Biochemist: The target is a PqqD family peptide modification chaperone from an Actinomycetes bacterium, or possibly one domain of it.

Its sequence: MMPFADEVVRSGFVPIPGASVVAAYLDDEAVLYDTSSRHSALLNRTSMVIWSGCDGRATVSEICARVARLFSLPSTAVEADVEAAIRRFGESGFLHGVDPAPEMVPPDS

The starting antibody Fv, numbered sequentially along each chain: VH: QVQLVQSGAEVKKPGSSVKVSCKASGYTFKGLFLHWVRQAPGQGLEWMGVIITVVNHQDYNQRFKGRVTITADESTSTAYMELSSLRSEDTAVYYCARTESKSSGIAYWGQGTLVTVSS VL: DIVMTQTPLSLSVTPGQPASISCRSSRSLEFELDDTALHWYLQKPGQSPQLLIYKASNRFIGVPDRFSGSGSGTDFTLKISRVEAEDVGVYYCSQSFKFPVTFGQGTKLEIK

In silico complex, binder last:
């Protein structure tokens, strides 16, 4: 299982839900439950909206844009909160980290 | 008002099965987690399993080795716990209980159902 | 499974005096996504358990303010500032961090 470090969550990063993660939605809340680790977490409305964008297809940048539209805010106003939430999802084991195919970049990255 | 009302006490022979019902009233049946917890006489609380009712998904305490089956019938707002291959050690009060969503604690408990397994 | 260990297992208190119960988990209950999933329950004689404190330090609705919870990581404490006769029963700590949900052994509180 991958560790989920701060430097992984960038605009091009594509968060992928873990294969064993079940999401259940009720009203403005959700639960995440990982059937393999048996961890569970209750999500408030903001975290629920962010999680719903973590579909294995959208980049962090695209998730920010979606969240911004839903809350009628500029993307820059939600960016830090969305990145922090995605990092927390990953560090809690609910996401796999997969970058888009990276360009060859010098080792100062 | 949140209420969980359980079926009445049962006396069972070793080797048989028991099925305890738990009827919810108010909004609670659509809750996210509904737990089953038992308590043997003079003993502490032991978690048996849970159903995530909105997606009909269960997780069980492995100490029961597959003897526990938890189900729900949304049309009647009733959950069930069936414990098979009963032994005298299964004599206990069985509770259904629901997580309160804001607290994530188990806030709503049924009145309990005494199951006595006598040889 | 996460083991929850309570101390003491029995407590006899003069009315009006404070009481303190400790709970230790076999692993940290700190979770990046959610608050500490540590809860305290009271089971009065002949009754179902009732939630007292959730997420380590929050009183559930209707719980008197003489009850307080504290702690983080693996070490948690329930305090009763002035014990009353109605506080008699068995106190359990519990974690909902991961399944199976587990409980401490219970602390029986009695009045001297």
């Amino acid at each position: 299982m991958m560790p989920f470090a701060d430097e992984v969550v960038r605009s091009g990063f594509v968060p992928i839900p873990g294969a064993s993660v079940v999401a259940a939605y009720l009203d403005d809340e959700a639960v995440l439950y990982d059937t393999s680790s048996r961890h569970s977490a209750l999500l408030n409305r903001t975290s629920m909206v962010i999680w719903s964008g973590c579909d294995g297809r959208a980049t962090v940048s695209e998730i920010c844009a979606r969240v911004a539209r839903l809350f009628s805010l500029p993307s820059t106003a939600v960016e830090a909160d969305v990145e922090a939430a995605i990092r927390r999802f990953g560090e809690s084991g609910f996401l796999h980290g997969v970058d888009p195919a990276p360009e060859m970049v010098p080792p100062d990255s | 008002q949140v209420q969980l009302v359980q079926s009445g006490a049962e006396v069972k022979k070793p080797g048989s099965s028991v099925k305890v019902s738990c009827k919810a009233s108010g909004y609670t049946f659509k809750g996210l987690f509904l737990h089953w917890v038992r308590q043997a006489p003079g003993q502490g609380l032991e978690w048996m399993g849970v159903i995530i009712t909105v997606v009909n998904h269960q997780d069980y305490n492995q100490r029961f080795k597959g003897r526990v089956t938890i189900t729900a019938d949304e049309s009647t707002s009733t959950a069930y716990m069936e414990l098979s291959s009963l032994r005298s050690e299964d004599t206990a009060v069985y509770y259904c209980a629901r997580t309160e969503s804001k607290s994530s604690g188990i806030a709503y408990w049924g009145q309990g159902t005494l199951v006595t397994v006598s040889s | 499974d996460i083991v929850m260990t309570q101390t003491p297992l029995s407590l006899s208190v003069t009315p009006g005096q404070p009481a303190s119960i400790s709970c230790r988990s076999s692993r940290s209950l700190e979770f990046e996504l959610d608050d500490t999933a540590l809860h305290w329950y009271l089971q009065k004689p002949g009754q179902s358990p009732q939630l007292l404190i959730y997420k380590a330090s929050n009183r559930f609705i209707g719980v008197p303010d003489r009850f307080s919870g504290s702690g983080s990581g693996t070490d948690f404490t329930l305090k009763i500032s002035r014990v009353e006769a109605e506080d008699v029963g068995v106190y359990y700590c519990s974690q909902s961090f991961k399944f199976p949900v587990t409980f401490g052994q219970g602390t029986k509180l009695e009045i001297k």

Structural biologist: All structures and binding changes here are computed predictions, not observations.

Biochemist: What does heavy-chain Phe33Trp do?

Structural biologist: It is expected to hurt. This CDR-H1 phenylalanine rests against the target's Val31. Tryptophan may be too bulky, but its design has no reliable pose to inspect.

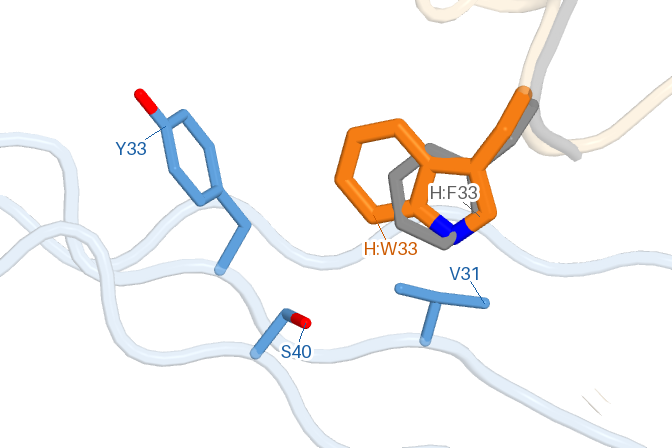
Heavy-chain Phe33Trp with target Val31, Tyr33 and Ser40; the old side chain is gray, the new orange and target residues blue. In every panel, a dashed line is a polar contact in that particular model; the text counts only contacts that most of the models share.

Biochemist: And light-chain Pro100Ile?

Structural biologist: A large predicted loss. The proline only grazes target Arg38, and the mutant cannot be placed confidently, so contacts explain little. Proline's rigid ring may hold CDR-L3 in shape.

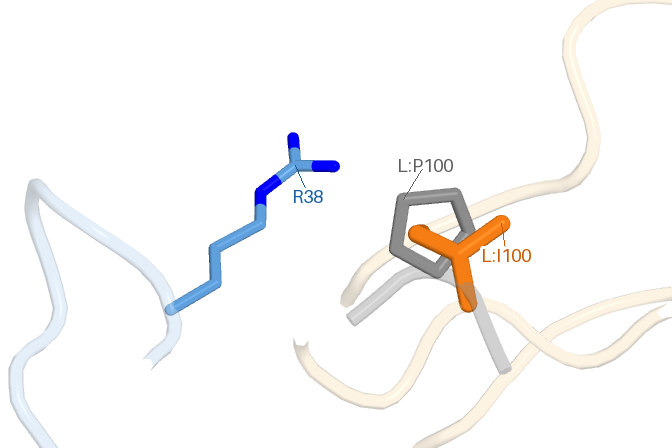
Light-chain Pro100Ile with target Arg38.

Biochemist: What about heavy-chain Phe33Ile?

Structural biologist: It is predicted to destabilize the complex severely, again without a dependable pose. Since both larger and smaller replacements fare worse, the site by target Val31 probably suits phenylalanine's particular shape.

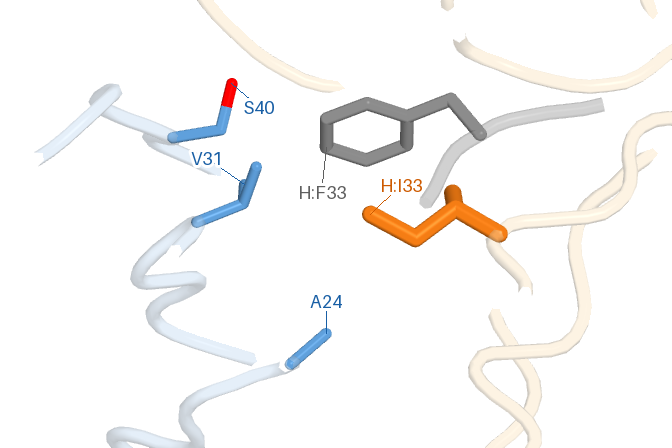
Heavy-chain Phe33Ile with target Ala24, Val31 and Ser40.

Biochemist: How does heavy-chain Val54Leu/His57Tyr fare?

Structural biologist: The pair is expected to hurt badly. In the reference, our best design so far, these CDR-H2 residues lie on the target, valine against Ala24 and histidine against Tyr33 and Thr35. Both grow, which might crowd the interface, but the pose is uncertain and neither can be blamed alone.

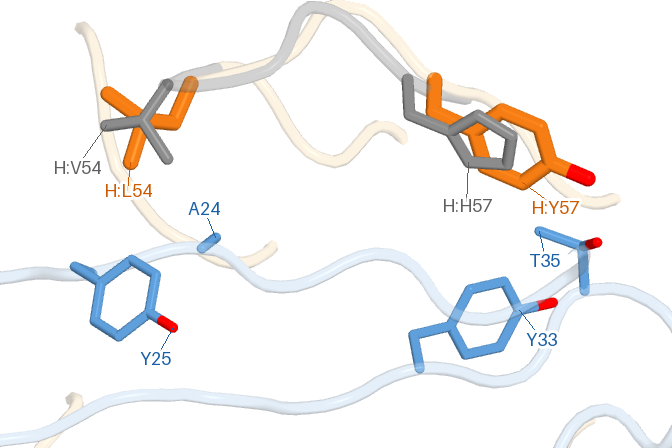
Heavy-chain Val54Leu/His57Tyr with target Ala24, Tyr25, Tyr33 and Thr35.

Biochemist: And heavy-chain Ile52Met?

Structural biologist: No appreciable change is predicted. Either hydrophobic side chain covers target Tyr33. Heavy-chain Phe33 and Val55 pick up contacts with target Ser40 and Val22, respectively, without evident benefit, so isoleucine stays.

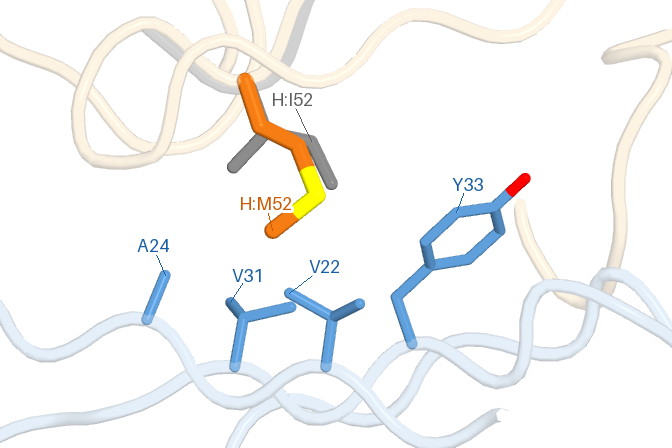
Heavy-chain Ile52Met with target Val22, Ala24, Val31 and Tyr33.

Biochemist: What comes of light-chain Glu32Gln/Phe97Val?

Structural biologist: A predicted gain, and this design becomes the reference. The CDR-L1 glutamate sits against target Arg88 but near the similarly charged Glu91; neutral glutamine only brushes them, plausibly easing repulsion. In CDR-L3, position 97 trades packing on target His39 for a backbone-to-backbone hydrogen bond with Ser40, which heavy-chain Phe33 now also touches. Either mutation could be responsible.

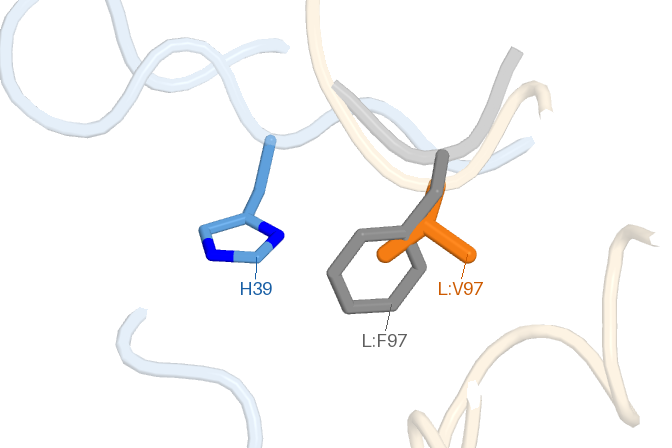
Light-chain Phe97Val with target His39.

Biochemist: Where does light-chain Phe31Leu/Phe99Val leave us?

Structural biologist: With a large predicted loss. Phe31 lies against the target's His39, Ser92 and Phe94, whereas leucine finds no lasting contact. Val99 keeps the packing on target Tyr33 and Arg38 and the backbone bond to Arg38, but loses Ser40. Smaller side chains seem to underfill the interface, though their effects cannot be separated.

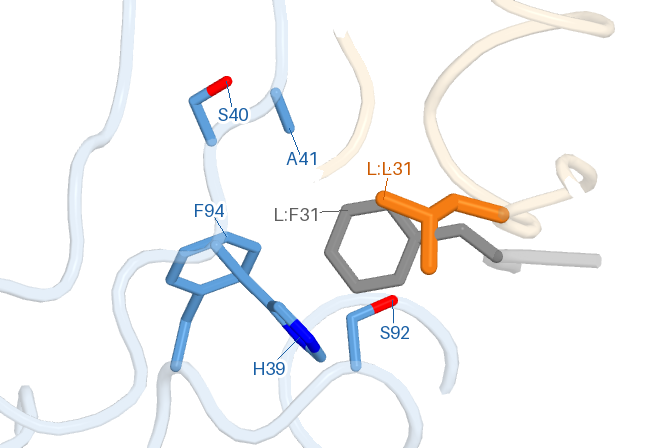
Light-chain Phe31Leu with target His39, Ser40, Ala41, Ser92 and Phe94.

Biochemist: What happens with heavy-chain Leu32Arg?

Structural biologist: It is predicted to destabilize the complex. Leucine nestles against target Glu29, Ala30, Val31 and Leu42. Arginine touches Leu26 and forms a salt bridge with Glu29, which apparently cannot repay the lost hydrophobic packing.

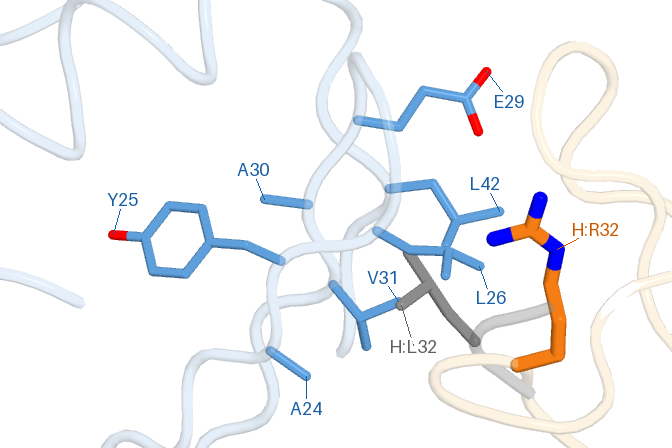
Heavy-chain Leu32Arg with target Leu26, Glu29, Ala30, Val31 and Leu42.

Biochemist: And heavy-chain Asp59Phe?

Structural biologist: That is expected to hurt greatly. This CDR-H2 aspartate hydrogen-bonds to target Tyr33 and forms a salt bridge with Arg38. Phenylalanine can do neither, a likely cause, although no trustworthy pose emerges.

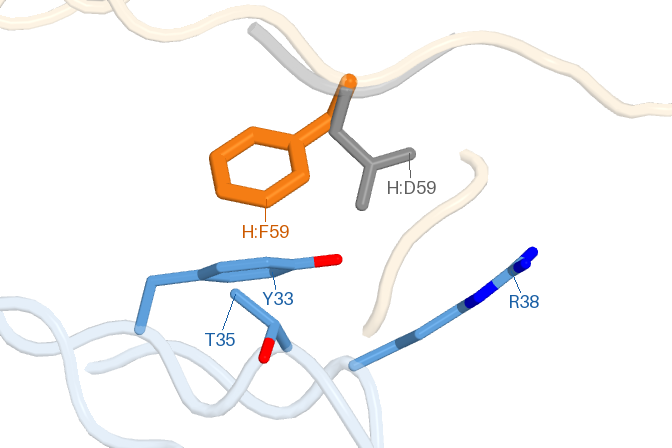
Heavy-chain Asp59Phe with target Tyr33, Thr35 and Arg38.

Biochemist: Does heavy-chain Lys30Arg change anything?

Structural biologist: The prediction is essentially neutral, so lysine remains. It leans on target Leu26, while arginine keeps the charge and only skims that residue, suggesting a minor contact.

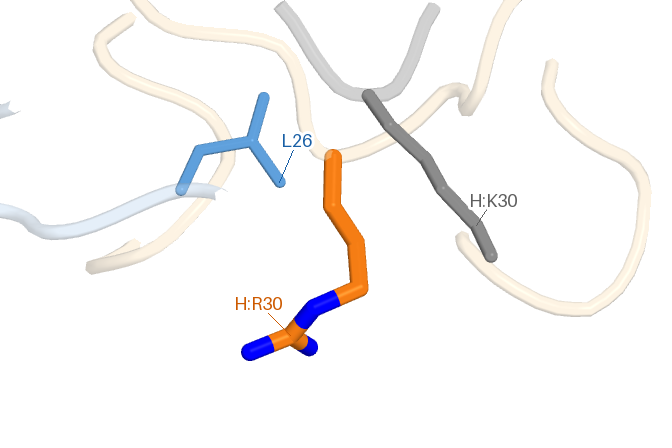
Heavy-chain Lys30Arg with target Leu26.

Biochemist: How about light-chain Leu33Lys?

Structural biologist: A predicted loss. Leucine fills a largely hydrophobic patch formed by target Ala41, Arg88, Phe89, Ser92 and Phe94. Lysine holds no stable contact, probably because burying its charge is costly. The antibody shifts, bringing light-chain Phe31 onto target Leu43 and Phe89 and heavy-chain Ser104 onto Leu42, without making up the difference.

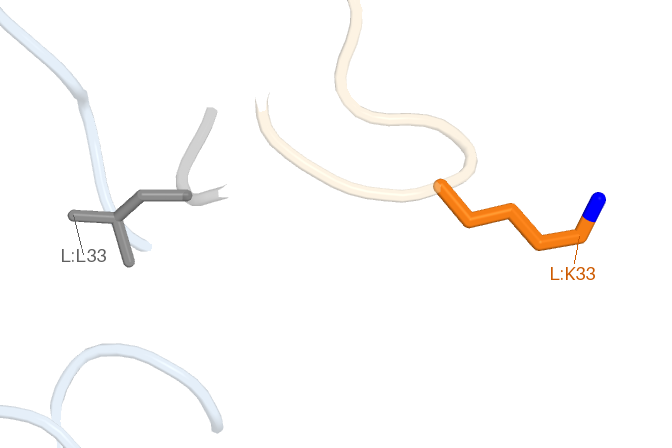
Light-chain Leu33Lys, with the old binder laid onto the new pose and no target residue close enough to draw.

Biochemist: What does light-chain Ser96Asn do?

Structural biologist: It is expected neither to help nor to hurt. Serine hardly reaches target Ser40; with asparagine, a hydrogen bond involving the backbone links the two positions. That brings no clear benefit, and serine stays.

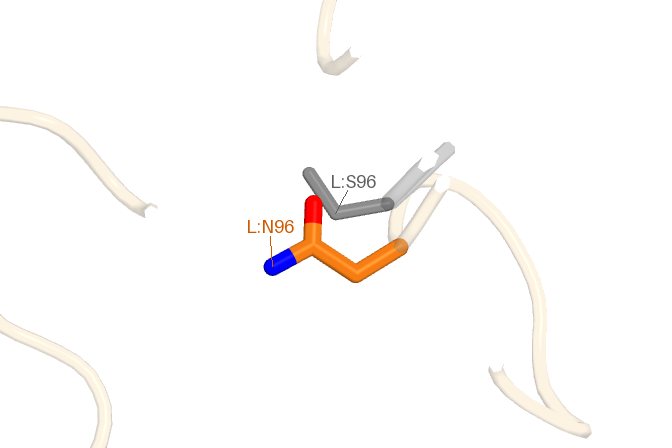
Light-chain Ser96Asn, with no target residue close enough to draw.

Biochemist: And light-chain Phe31Glu?

Structural biologist: It is predicted to destabilize the complex. The ring's packing on target His39, Ser92 and Phe94 gives way to glancing contacts with Ser40, Ala41 and Ser92, and heavy-chain Phe33 loses target Ser40. Like leucine earlier, glutamate seems unable to replace a broad aromatic face.

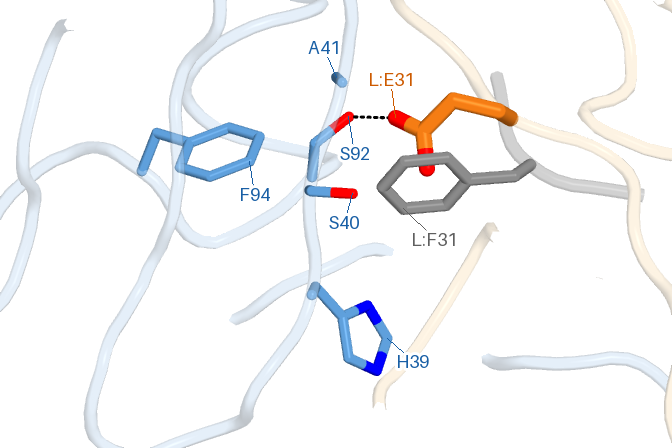
Light-chain Phe31Glu with target His39, Ser40, Ala41, Ser92 and Phe94.

Biochemist: What is the effect of heavy-chain Ser101Phe?

Structural biologist: It is expected to help, and it joins the reference. This CDR-H3 serine hydrogen-bonds to target Glu29, while phenylalanine spreads across Glu29, Leu42, Leu43 and Asn44. The added packing appears to outweigh losing that bond and the contact between heavy-chain Phe33 and target Ser40.

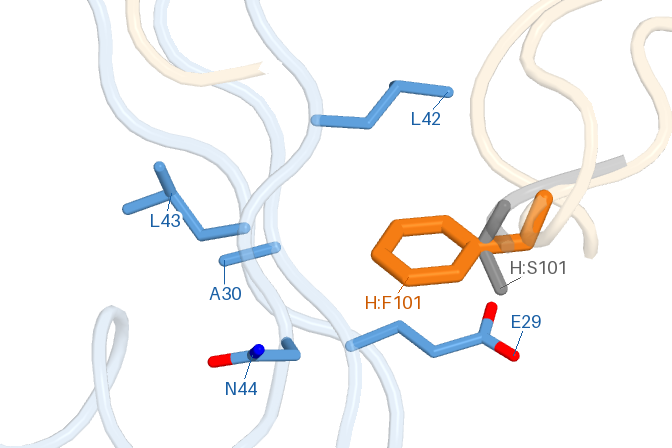
Heavy-chain Ser101Phe with target Glu29, Ala30, Leu42, Leu43 and Asn44.

Biochemist: And light-chain Leu33Phe?

Structural biologist: That gives a predicted loss. The ring keeps target Ala41, Arg88 and Phe89 but exchanges Phe94 for Leu43, and heavy-chain Leu32 loses target Ala24. Taken with lysine, this suggests the patch needs both hydrophobicity and leucine's shape.

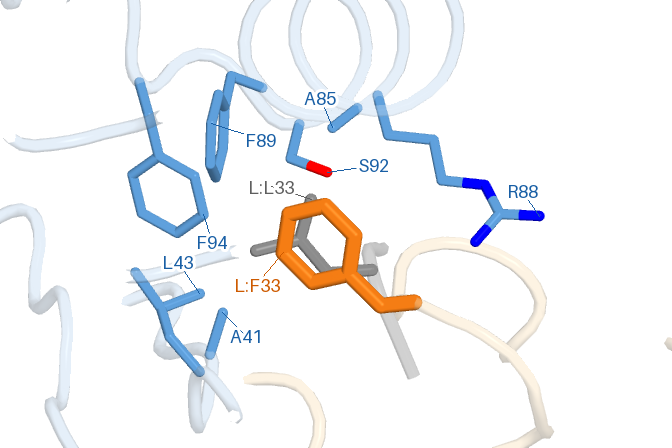
Light-chain Leu33Phe with target Ala41, Leu43, Arg88, Phe89 and Phe94.

Biochemist: How does heavy-chain His57Phe fare?

Structural biologist: It is predicted to destabilize the complex sharply. Histidine sits against target Tyr33, whereas phenylalanine leaves it for Val22 and Thr35, and heavy-chain Leu32 loses target Ala30. The larger ring may fit poorly, as tyrosine may have in the earlier pair.

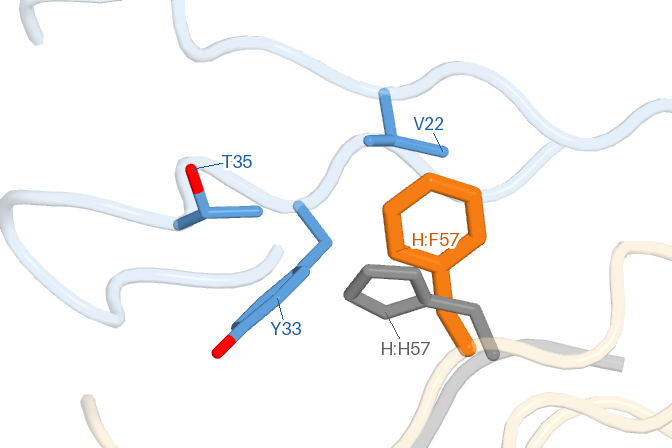
Heavy-chain His57Phe with target Val22, Tyr33 and Thr35.

Biochemist: What about heavy-chain His57Leu?

Structural biologist: A predicted gain, carried into the reference. Leucine keeps target Tyr33 and adds Val22. A compact hydrophobic side chain can apparently reach both, where each ring we can inspect manages only one.

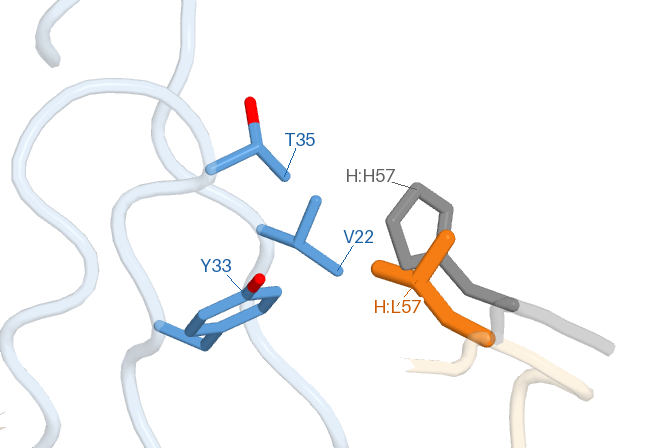
Heavy-chain His57Leu with target Val22, Tyr33 and Thr35.

Biochemist: And light-chain Val97Phe?

Structural biologist: This reversion is expected to hurt. Phenylalanine regains target His39 but loses the backbone bond to Ser40, perhaps because its bulk holds the backbones apart. That supports valine on its own merits here, while light-chain Gln32 remains untested alone.

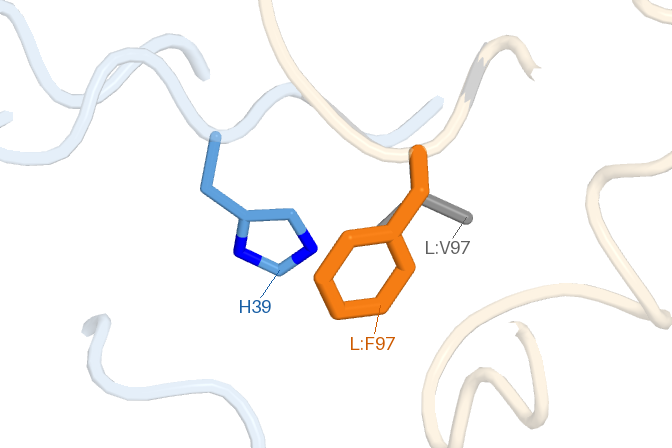
Light-chain Val97Phe with target His39.

Biochemist: Which design is best overall?

Structural biologist: The one combining heavy-chain His57Leu/Ser101Phe with light-chain Glu32Gln/Phe97Val. It is a large predicted gain over the start, with a confidently modelled interface.

Its sequence: VH: QVQLVQSGAEVKKPGSSVKVSCKASGYTFKGLFLHWVRQAPGQGLEWMGVIITVVNLQDYNQRFKGRVTITADESTSTAYMELSSLRSEDTAVYYCARTEFKSSGIAYWGQGTLVTVSS VL: DIVMTQTPLSLSVTPGQPASISCRSSRSLEFQLDDTALHWYLQKPGQSPQLLIYKASNRFIGVPDRFSGSGSGTDFTLKISRVEAEDVGVYYCSQSVKFPVTFGQGTKLEIK

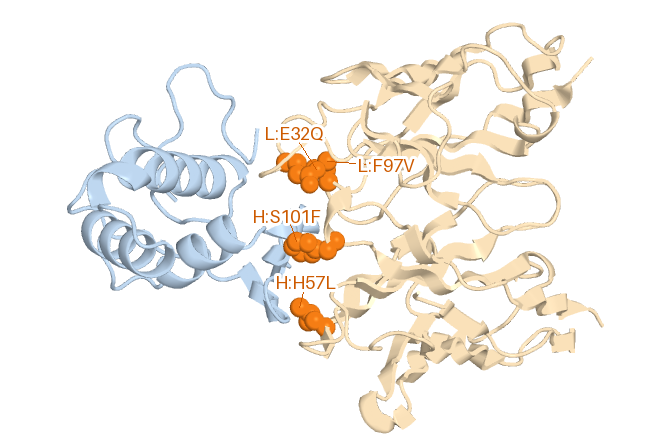
The final complex, with the target pale blue, the binder pale orange and side chains that differ from the start as orange spheres.

Biochemist: So what does this target want from a binder?

Structural biologist: The predictions favor closely fitted hydrophobic side chains on its strands. In the heavy chain, that means Leu32 and Phe33 over target Val31, Leu57 across Val22 and Tyr33, and Phe101 against Leu42 and Leu43. They also favor keeping heavy-chain Asp59 as a polar anchor for target Tyr33 and Arg38.

In the light chain, they favor Leu33 against target Ala41, Arg88 and Phe89, an aromatic ring at 31, and proline at 100. Light-chain Val97 and Phe99 pair their backbones with target Ser40 and Arg38, and a neutral residue at light-chain 32 may suit the nearby target Glu91.

They disfavor charges at heavy-chain 32 and light-chain 31 and 33, and bulkier rings at heavy-chain 33 and 57 and light-chain 33 and 97. A new salt bridge or hydrogen bond is no guarantee of a predicted gain, especially when it costs good packing.